Mutating an antibody Fv against a Burkholderia cenocepacia TetR family protein

The target was the TetR family transcriptional regulator C-terminal domain-containing protein from Burkholderia cenocepacia: MKGRMVALIKRGVAQGRIDGSLKPDLVATWLLALAEGAVGRVVFEPGFKPRAHRAMLRTIIRRMLKPQ

The starting Fv, with heavy (HC) and light (LC) chains each numbered sequentially, was: VH: EVQLQQSGAELVKPGASVKLSCTSSGFPFTDSSMQWVKQRPEEGLEWIGRIVVDLDDTKYDPKFQGKATITVDTSSNTAYLQLNSLTSEDTALYYCTRLDFPGDIEYMYWGQGTLVTVSA VL: DIQMTQSPASLSASVGETVTITCRASGNIDDYLSWFQQKQGKSPQLLVYSASSLADGVPSRFSGSGSGTQYSLKINSLQPEDFGTYYCQHYYSSPKTFGGGTKLEIK

Structure prediction before any mutation:
């Protein structure tokens, strides 16, 4: 899982989608942490609908990765 | 197989503008990154800029800011490079490149180049 | 902006020799470096990406190495078809600058 995410992040750098100054290993760790946090919300927050939060999460990730 | 076909050679006067095209064959380039590269006769390569096609996001080398404009038309799989206020320094061969990852393998495709000659 | 300093500018070698071309970046580029070969009158072709990954179809006598700010392209057992000009390029950030090139001539 994490190794595949690192490879995709590196491709994003080559394409100009991701800032090269972001360490791929650390970015992958934080993306996994966000996914784990969302799982935790399903369990611990009654009425949490992951699909309803997908757009906001994508926006957060996109802004986090965007080249300066 | 992806191939990049660039428009034909241009002979232009100083002060004019020119718009070069680069048409992709093969699969659609919407997930691609397209770049333009300048090569003056008997000289090295200079990166002009790139566009991330699906984001319509451009970046340029500061040397080409205001000189070059990169655009795309996804319906025709064509990238464009417009060069303004031409001078003799703009006489060069201009390449387009396309970067893809089919089957998770990196492929970079180069056009044949378009020669722009600015006659003084 | 990161500048690439490539050396040597020109190089003569015989078929069968091993040659090494180097590029130095003015700042860390974290292996975001490509090597290109351009034969006379032709478009450049990708040889290596990510500092050490061979592009599809590139002979194994080519190899890239390095890290941080120092990178090398090595050509083992030089063949007649290997002459031409070689360029490095970083893609760590914009602008994605090229090295000045190394013209490889066969003795």
């Amino acid at each position: 899982m994490k190794g595949r995410m690192v490879a995709l992040i590196k491709r994003g750098v080559a394409q100009g989608r991701i800032d090269g100054s972001l360490k791929p290993d650390l970015v992958a760790t934080w993306l996994l942490a966000l996914a784990e946090g969302a799982v935790g919300r399903v369990v611990f927050e009654p009425g949490f609908k992951p699909r309803a939060h997908r757009a906001m999460l994508r926006t957060i990730i996109r802004r986090m990765l965007k080249p300066q | 197989e992806v191939q990049l076909q660039q428009s034909g050679a241009e002979l232009v006067k100083p002060g004019a503008s020119v718009k070069l095209s680069c048409t992709s064959s093969g699969f659609p380039f919407t997930d691609s990154s397209m770049q333009w590269v300048k090569q003056r006769p008997e000289e090295g390569l200079e990166w002009i800029g790139r566009i991330v096609v699906d984001l319509d996001d451009t970046k340029y080398d500061p040397k080409f800011q205001g000189k070059a404009t990169i655009t795309v038309d996804t319906s025709s799989n064509t990238a464009y490079l417009q060069l303004n206020s031409l001078t003799s320094e703009d006489t060069a061969l201009y390449y387009c490149t396309r970067l893809d990852f089919p089957g998770d393998i990196e492929y970079m495709y180069w056009g044949q180049g378009t020669l722009v000659t600015v006659s003084a | 902006d990161i500048q690439m300093t490539q050396s040597p500018a020109s190089l003569s070698a015989s078929v069968g020799e091993t040659v090494t071309i180097t590029c130095r970046a003015s700042g860390n580029i974290d292996d975001y470096l490509s090597w290109f070969q351009q034969k006379q009158g032709k478009s450049p072709q990708l040889l290596v990406y990510s500092a050490s990954s061979l592009a599809d179809g590139v002979p194994s006598r080519f190899s890239g190495s390095g890290s941080g700010t120092q990178y090398s392209l090595k050509i083992n057992s030089l063949q007649p078809e290997d002459f031409g000009t070689y360029y490095c390029q970083h893609y760590y950030s914009s602008p994605k600058t090229f090295g000045g090139g190394t013209k490889l001539e066969i003795k």

All structures and binding effects here are computed estimates that experiments would have to confirm.

Trial 1 combined HC D31->Q, HC L55->Q and LC Y32->Q. HC D31 hydrogen-bonded through its backbone to target Q15 and R17, HC L55 grazed R17, and LC Y32 lay against target K10, V13 and G20. Predicted affinity decreased sharply. No reliable pose emerged, so blaming the lost aromatic ring is only a guess. The starting design remained the template.

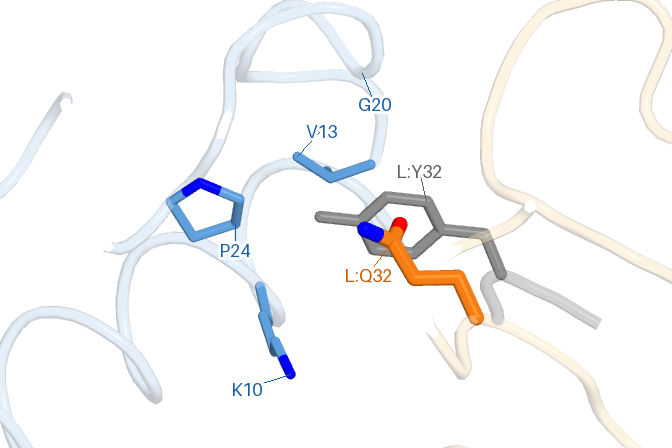
LC Y32->Q beside target K10, V13, G20 and P24, with the old side chain gray, the new one orange and target residues blue. Dashes in these pictures mark polar contacts in a single prediction; the description keeps to bonds found in a majority of the models.

Trial 2 paired LC Y92->V with LC S93->N. The tyrosine rested on target G20 and S21 and shared a backbone hydrogen bond with G20, while the serine had no steady partner. The modelled interface improved, and this became the template. Valine kept the backbone bond and the G20 packing, and asparagine hydrogen-bonded to target D19 and the G20 backbone. Its longer amide plausibly reached polar groups that serine could not, though neither mutation was tested alone.

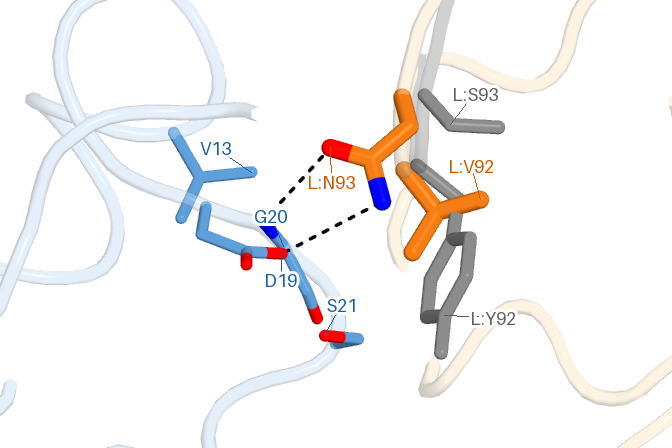
LC Y92->V and LC S93->N with target V13, D19, G20 and S21.

In trial 3, HC L55->E replaced the leucine at the edge of target R17, and LC Y32->T replaced the ring covering target K10 and V13. The variant was a poorer predicted binder and was dropped. Glutamate formed a salt bridge with R17, but threonine only brushed target V13 and G20. An exposed ion pair may have been too little compensation for the lost packing.

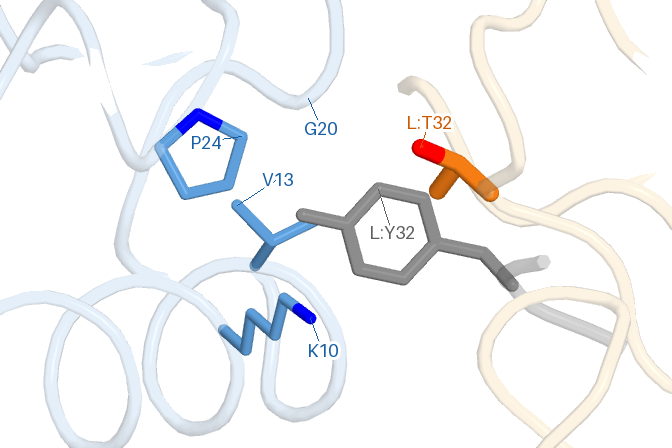
LC Y32->T with target K10, V13, G20 and P24.

Trial 4 made HC S33->Y, HC D54->E and LC V92->L. The serine touched target Q15 and bonded to its backbone, the aspartate paired with target R17, and the valine sat on target G20. These were predicted to be strongly deleterious and were discarded. The complex could not be modelled with confidence. All three side chains grew, so crowding was possible, especially from tyrosine in a serine's place.

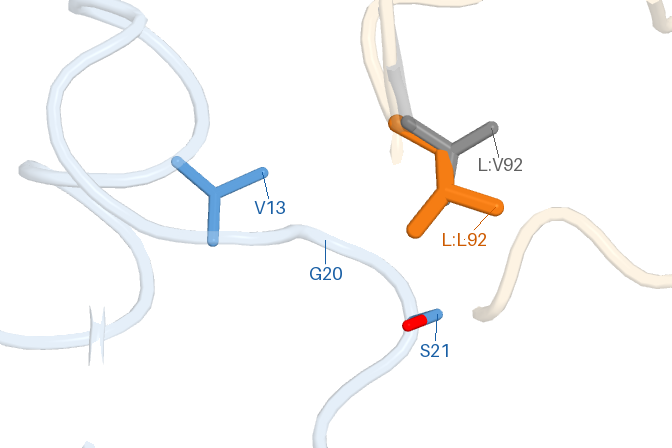
LC V92->L laid onto the earlier design's pose, with target V13, G20 and S21.

Trial 5 tried LC Y32->W, at the ring on target K10 and V13, with LC K96->Q, at a lysine bonded to the target A14 backbone. Predicted affinity decreased steeply, leaving the template unchanged. There was no dependable pose to inspect. Tryptophan may have been too bulky, or the shorter, neutral glutamine may have served the A14 carbonyl poorly.

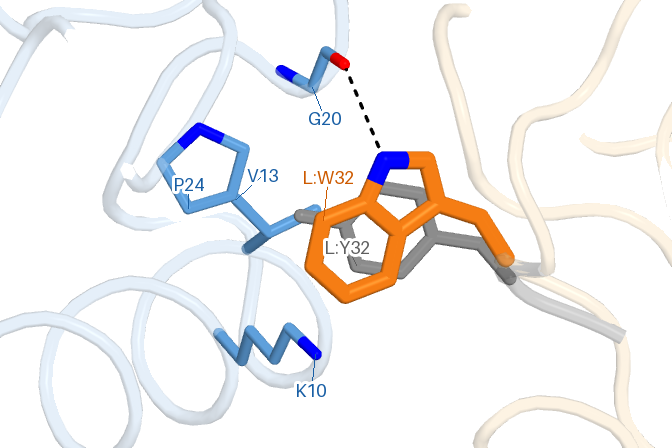
LC Y32->W with target K10, V13, G20 and P24.

Trial 6 added a methyl group's worth of bulk twice, with HC S33->T at the contact with target Q15 and HC V52->I over target G16 and R17. The pair was predicted to be neutral and was not kept. Threonine preserved the bond to the Q15 backbone and isoleucine covered the same residues as valine, so the extra carbon apparently found little to do.

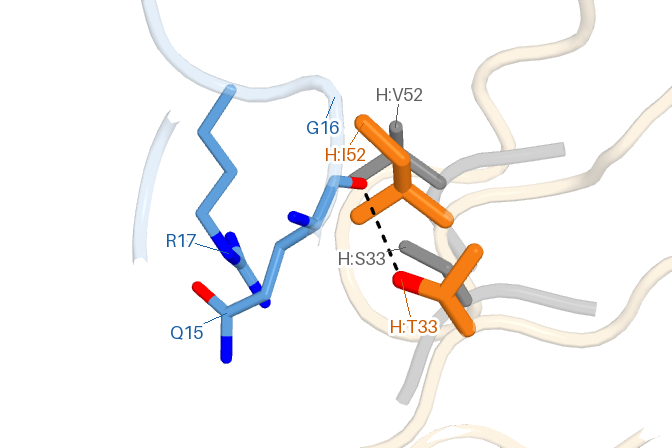
HC V52->I and HC S33->T with target Q15, G16 and R17.

Trial 7 comprised HC P102->E, LC Y32->G and LC N93->S. The proline had no steady contact, the tyrosine covered target K10 and V13, and the asparagine bonded to target D19 and G20. The modelled interface deteriorated badly, and the template stayed. None of the replacements held a contact, and HC D104 lost its salt bridge to target R11. Stripping two light-chain contacts probably hurt, and removing proline may also have loosened CDR-H3.

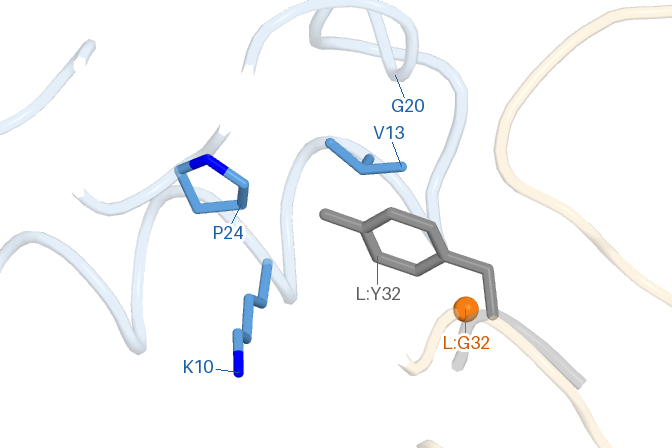
LC Y32->G with target K10, V13, G20 and P24.

Trial 8 joined HC V52->I, over target G16 and R17, to LC D30->N and LC K96->R. The aspartate had a salt bridge with target K23, and the lysine bonded to the target A14 backbone. Predicted affinity was essentially unchanged, so nothing was carried forward. Asparagine bonded to the backbone of target G20 and S21, and arginine to that of V13 and A14. However, HC S33 and HC R50 lost their bonds to target Q15 and G16, perhaps cancelling the gains.

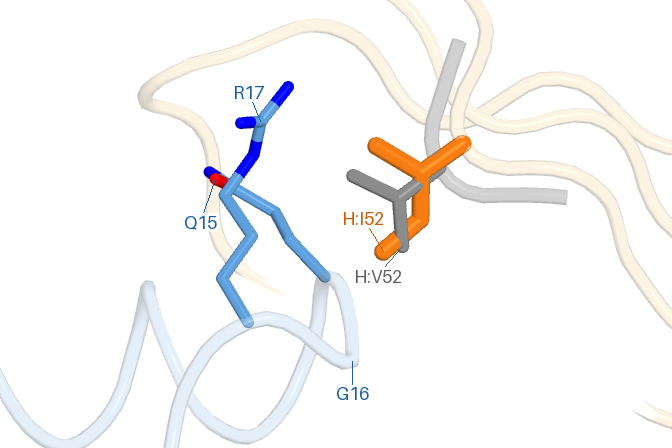
HC V52->I with target Q15, G16 and R17.

Trial 9 introduced HC T30->Q, HC D104->Y and LC Y32->E. The threonine skimmed target R17, the aspartate paired with target R11, and the tyrosine packed against target K10 and V13. The result was a much poorer predicted binder and was set aside. It gave no trustworthy pose, but giving up a salt bridge and an aromatic contact together was a likely cause.

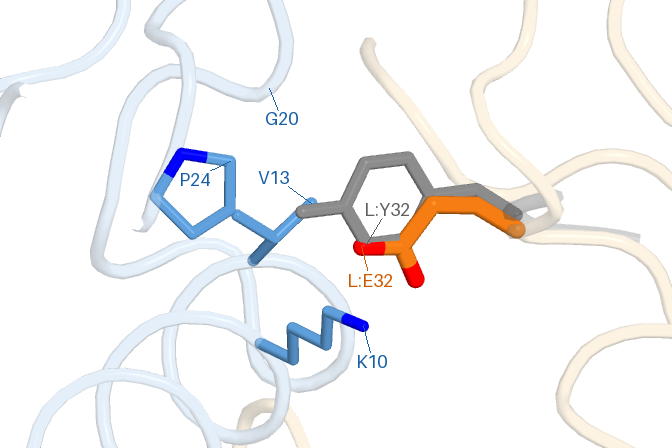
LC Y32->E laid onto the earlier design's pose, with target K10, V13, G20 and P24.

Trial 10 combined HC S33->T, LC D30->N and LC K96->R, whose original residues engaged target Q15, K23 and A14 respectively. This set was predicted to boost binding and became the template. Threonine both packed against Q15 and bonded to its backbone. Asparagine bonded to target K23 and the G20 and S21 backbone, while arginine reached the V13 and A14 backbone.

Unlike aspartate, asparagine can donate hydrogen bonds, and arginine can span neighbouring carbonyls, which suits a helix end and its adjoining loop. The same light-chain pair had been neutral in trial 8, so the benefit seemed to depend on having HC T33, retaining HC V52, or both.

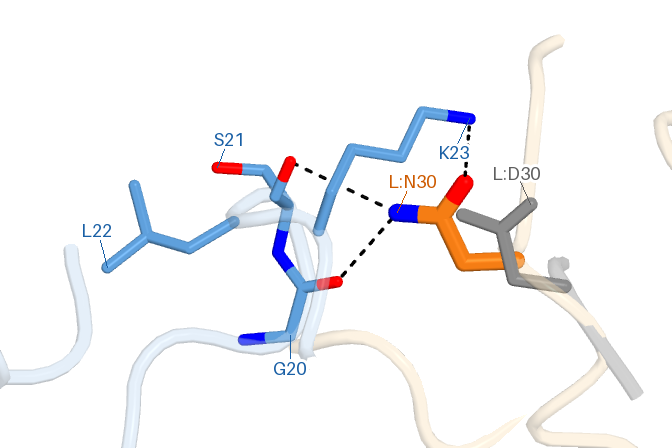
LC D30->N with target G20, S21, L22 and K23.

Trial 11 enlarged two residues through HC F101->W and LC V92->F. The phenylalanine lay across target R11, A14 and Q15, and the valine packed and bonded at target G20. Predicted affinity decreased, and both were rejected. Tryptophan shifted to target Q15 and R17. The new light-chain ring touched G20 and S21, but the backbone bond there vanished, as did both bonds from LC N93. The added bulk may have displaced CDR-L3.

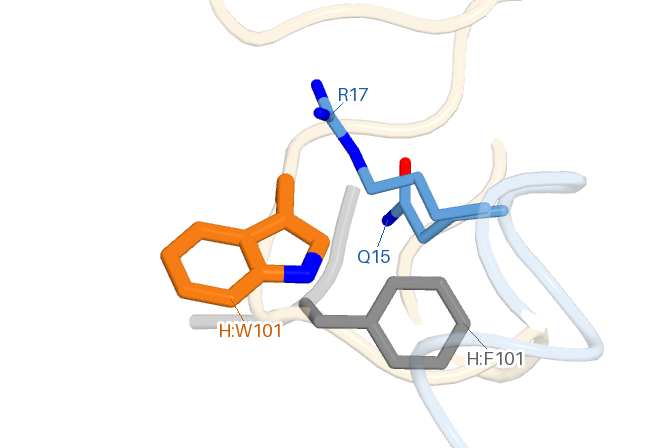
HC F101->W with target Q15 and R17, the old binder laid onto the new pose.

Trial 12 made HC E106->M, at a residue just brushing target A14, and restored the original CDR-L3 pair with LC V92->Y and LC N93->S, where the template bonded to target G20 and D19. The modelled interface deteriorated, so the template was retained. Methionine remained peripheral, tyrosine packed without the backbone bond, and serine found no partner. This supported the reading of trial 2, although HC D104 also lost its pairing with target R11.

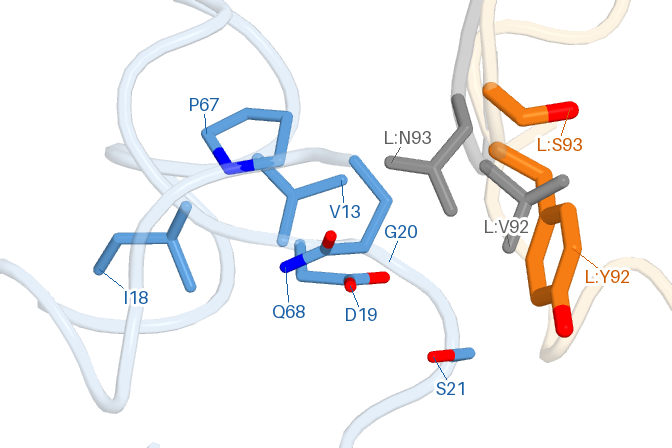
LC V92->Y and LC N93->S with target V13, I18, D19, G20, S21, P67 and Q68.

Trial 13 tested HC D31->I, LC N30->I and LC Y91->S. The aspartate by then only skirted target Q15 and R17, the asparagine bonded to target G20, S21 and K23, and the tyrosine rested on target A14. The combination was predicted to diminish binding greatly and went no further. No convincing pose was found. Isoleucine's side chain cannot hydrogen-bond and serine offers little packing surface, so either light-chain mutation could have contributed.

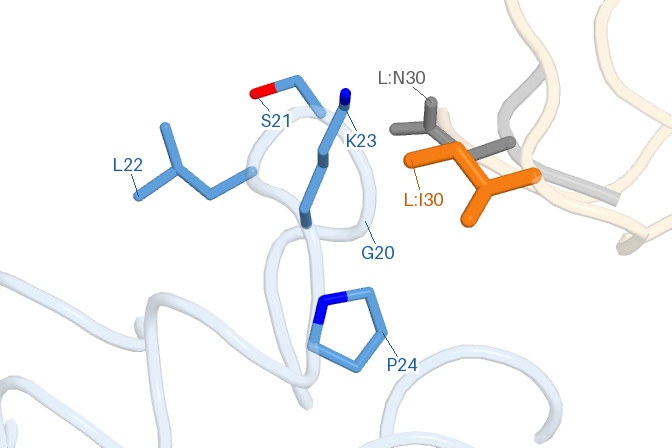
LC N30->I with target G20, S21, L22, K23 and P24.

Trial 14 used HC D54->P, at the salt bridge to target R17, and LC Y32->S, at the ring on target K10, V13 and G20. This was a poorer predicted binder and was not adopted. Proline hardly reached R17 and serine only grazed V13, suggesting that lost charge pairing and lost packing both cost something.

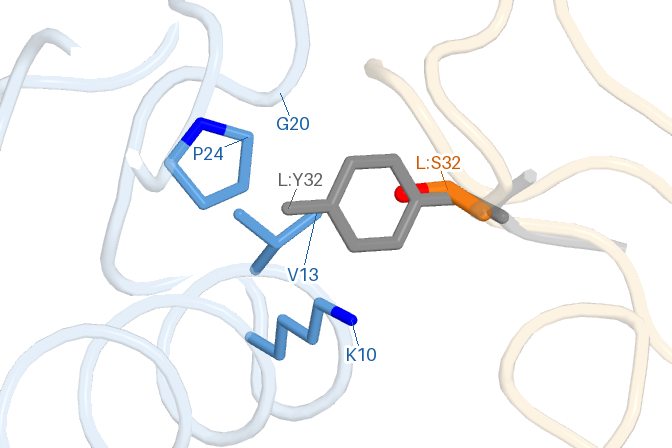
LC Y32->S with target K10, V13, G20 and P24.

Trial 15 put HC L55->E, on the fringe of target R17, together with LC Y91->I, over target A14. Predicted affinity decreased, and the template stood. Glutamate again paired with R17 and isoleucine still touched A14, but LC N93 lost its bond to the target G20 backbone. A branched side chain may have supported CDR-L3 less well than the ring.

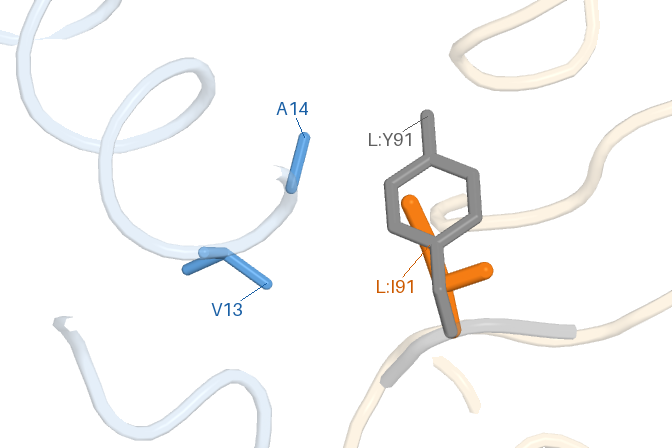
LC Y91->I with target V13 and A14.

Trial 16 combined HC D54->Y, at the partner of target R17, with HC F101->L, over target R11, A14 and Q15. The pair was predicted to be deleterious and was dropped. Tyrosine packed on R17 and hydrogen-bonded to it, and leucine touched the same residues as phenylalanine. The contacts explained little, though the missing negative charge or leucine's smaller surface could have mattered.

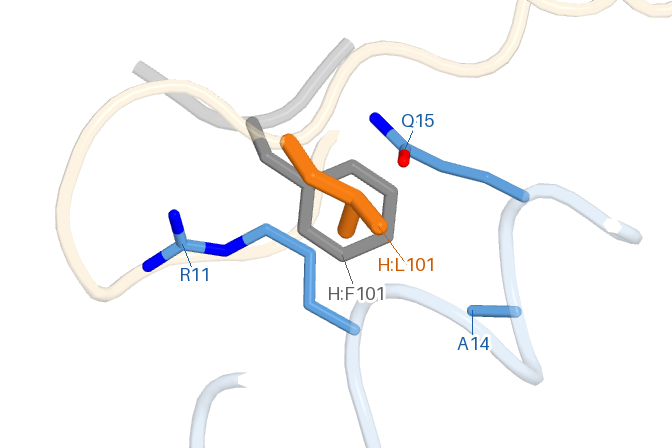
HC F101->L with target R11, A14 and Q15.

Trial 17 made HC F101->Y, at the ring spanning target R11, A14 and Q15, and LC Y91->T, at the ring against A14. The modelled interface deteriorated, and neither was kept. The new tyrosine gained a backbone bond to R11 but left Q15, while threonine merely brushed target V13. HC L99 also moved off A14, so poorer burial of that alanine was a plausible cause.

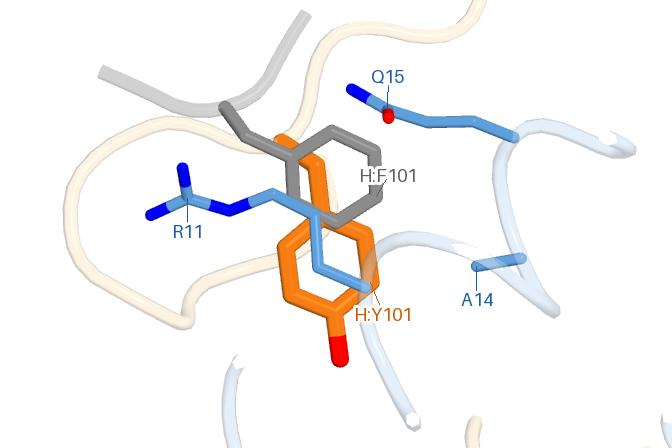
HC F101->Y with target R11, A14 and Q15.

Trial 18 tried HC R50->K, HC L55->I and LC Y91->F. The arginine bonded to the target G16 backbone, the leucine grazed target R17, and the tyrosine packed on target A14. These conservative mutations were predicted to diminish binding and were rejected. Phenylalanine covered target V13 and A14, isoleucine stayed marginal, and HC D104 gained a salt bridge to target R4. Lysine lost the G16 bond, the likeliest source of the setback.

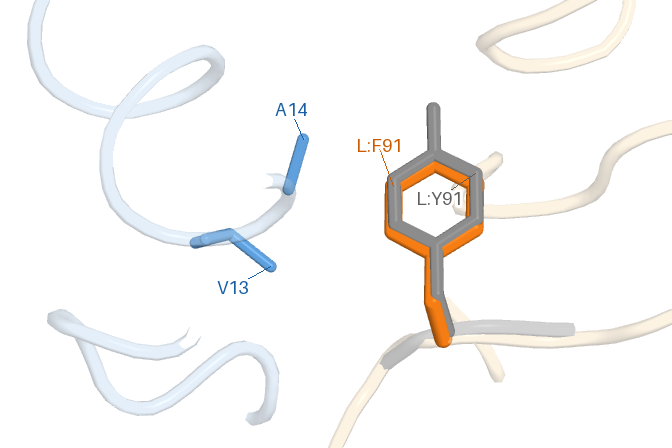
LC Y91->F with target V13 and A14.

The best design was the trial 10 template, carrying HC S33->T and LC D30->N, Y92->V, S93->N and K96->R. It was a far better predicted binder than the start, with a moderately confident interface.

Its sequence was: VH: EVQLQQSGAELVKPGASVKLSCTSSGFPFTDSTMQWVKQRPEEGLEWIGRIVVDLDDTKYDPKFQGKATITVDTSSNTAYLQLNSLTSEDTALYYCTRLDFPGDIEYMYWGQGTLVTVSA VL: DIQMTQSPASLSASVGETVTITCRASGNINDYLSWFQQKQGKSPQLLVYSASSLADGVPSRFSGSGSGTQYSLKINSLQPEDFGTYYCQHYVNSPRTFGGGTKLEIK

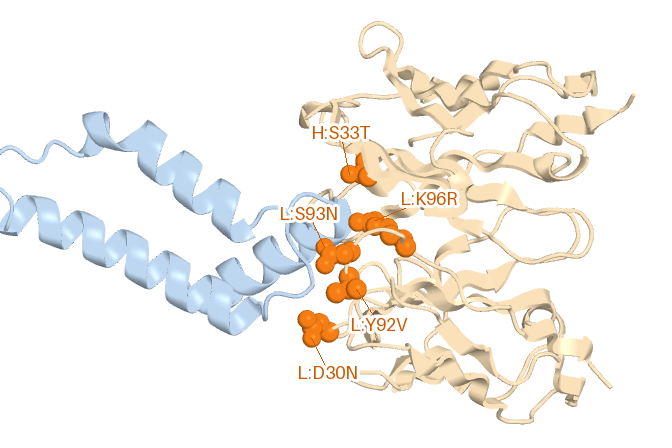
The whole final complex, with the target pale blue, the binder pale orange and side chains that differ from the start as orange spheres.

The predictions favored a binder that hydrogen-bonds to the exposed backbone where the target helix ends and turns into a loop. That meant arginines at LC 96 for target V13 and A14 and at HC 50 for G16, a small hydroxyl residue at HC 33 for Q15, and asparagines at LC 30 and LC 93 for D19, G20, S21 and K23. Compact valines suited LC 92 and HC 52. Aspartates at HC 54 and HC 104 matched target R17 and R11, while LC Y32, LC Y91, HC L99 and HC F101 supplied the packing along the helix.

The predictions argued against replacing those three aromatic residues, putting bulk at LC 92, or giving up the aspartates or HC R50. An extra salt bridge from HC 55 did not rescue either variant that carried it. Since every trial combined mutations, these preferences remain inferences, strongest for LC Y32, where every replacement appeared in a poorer predicted binder.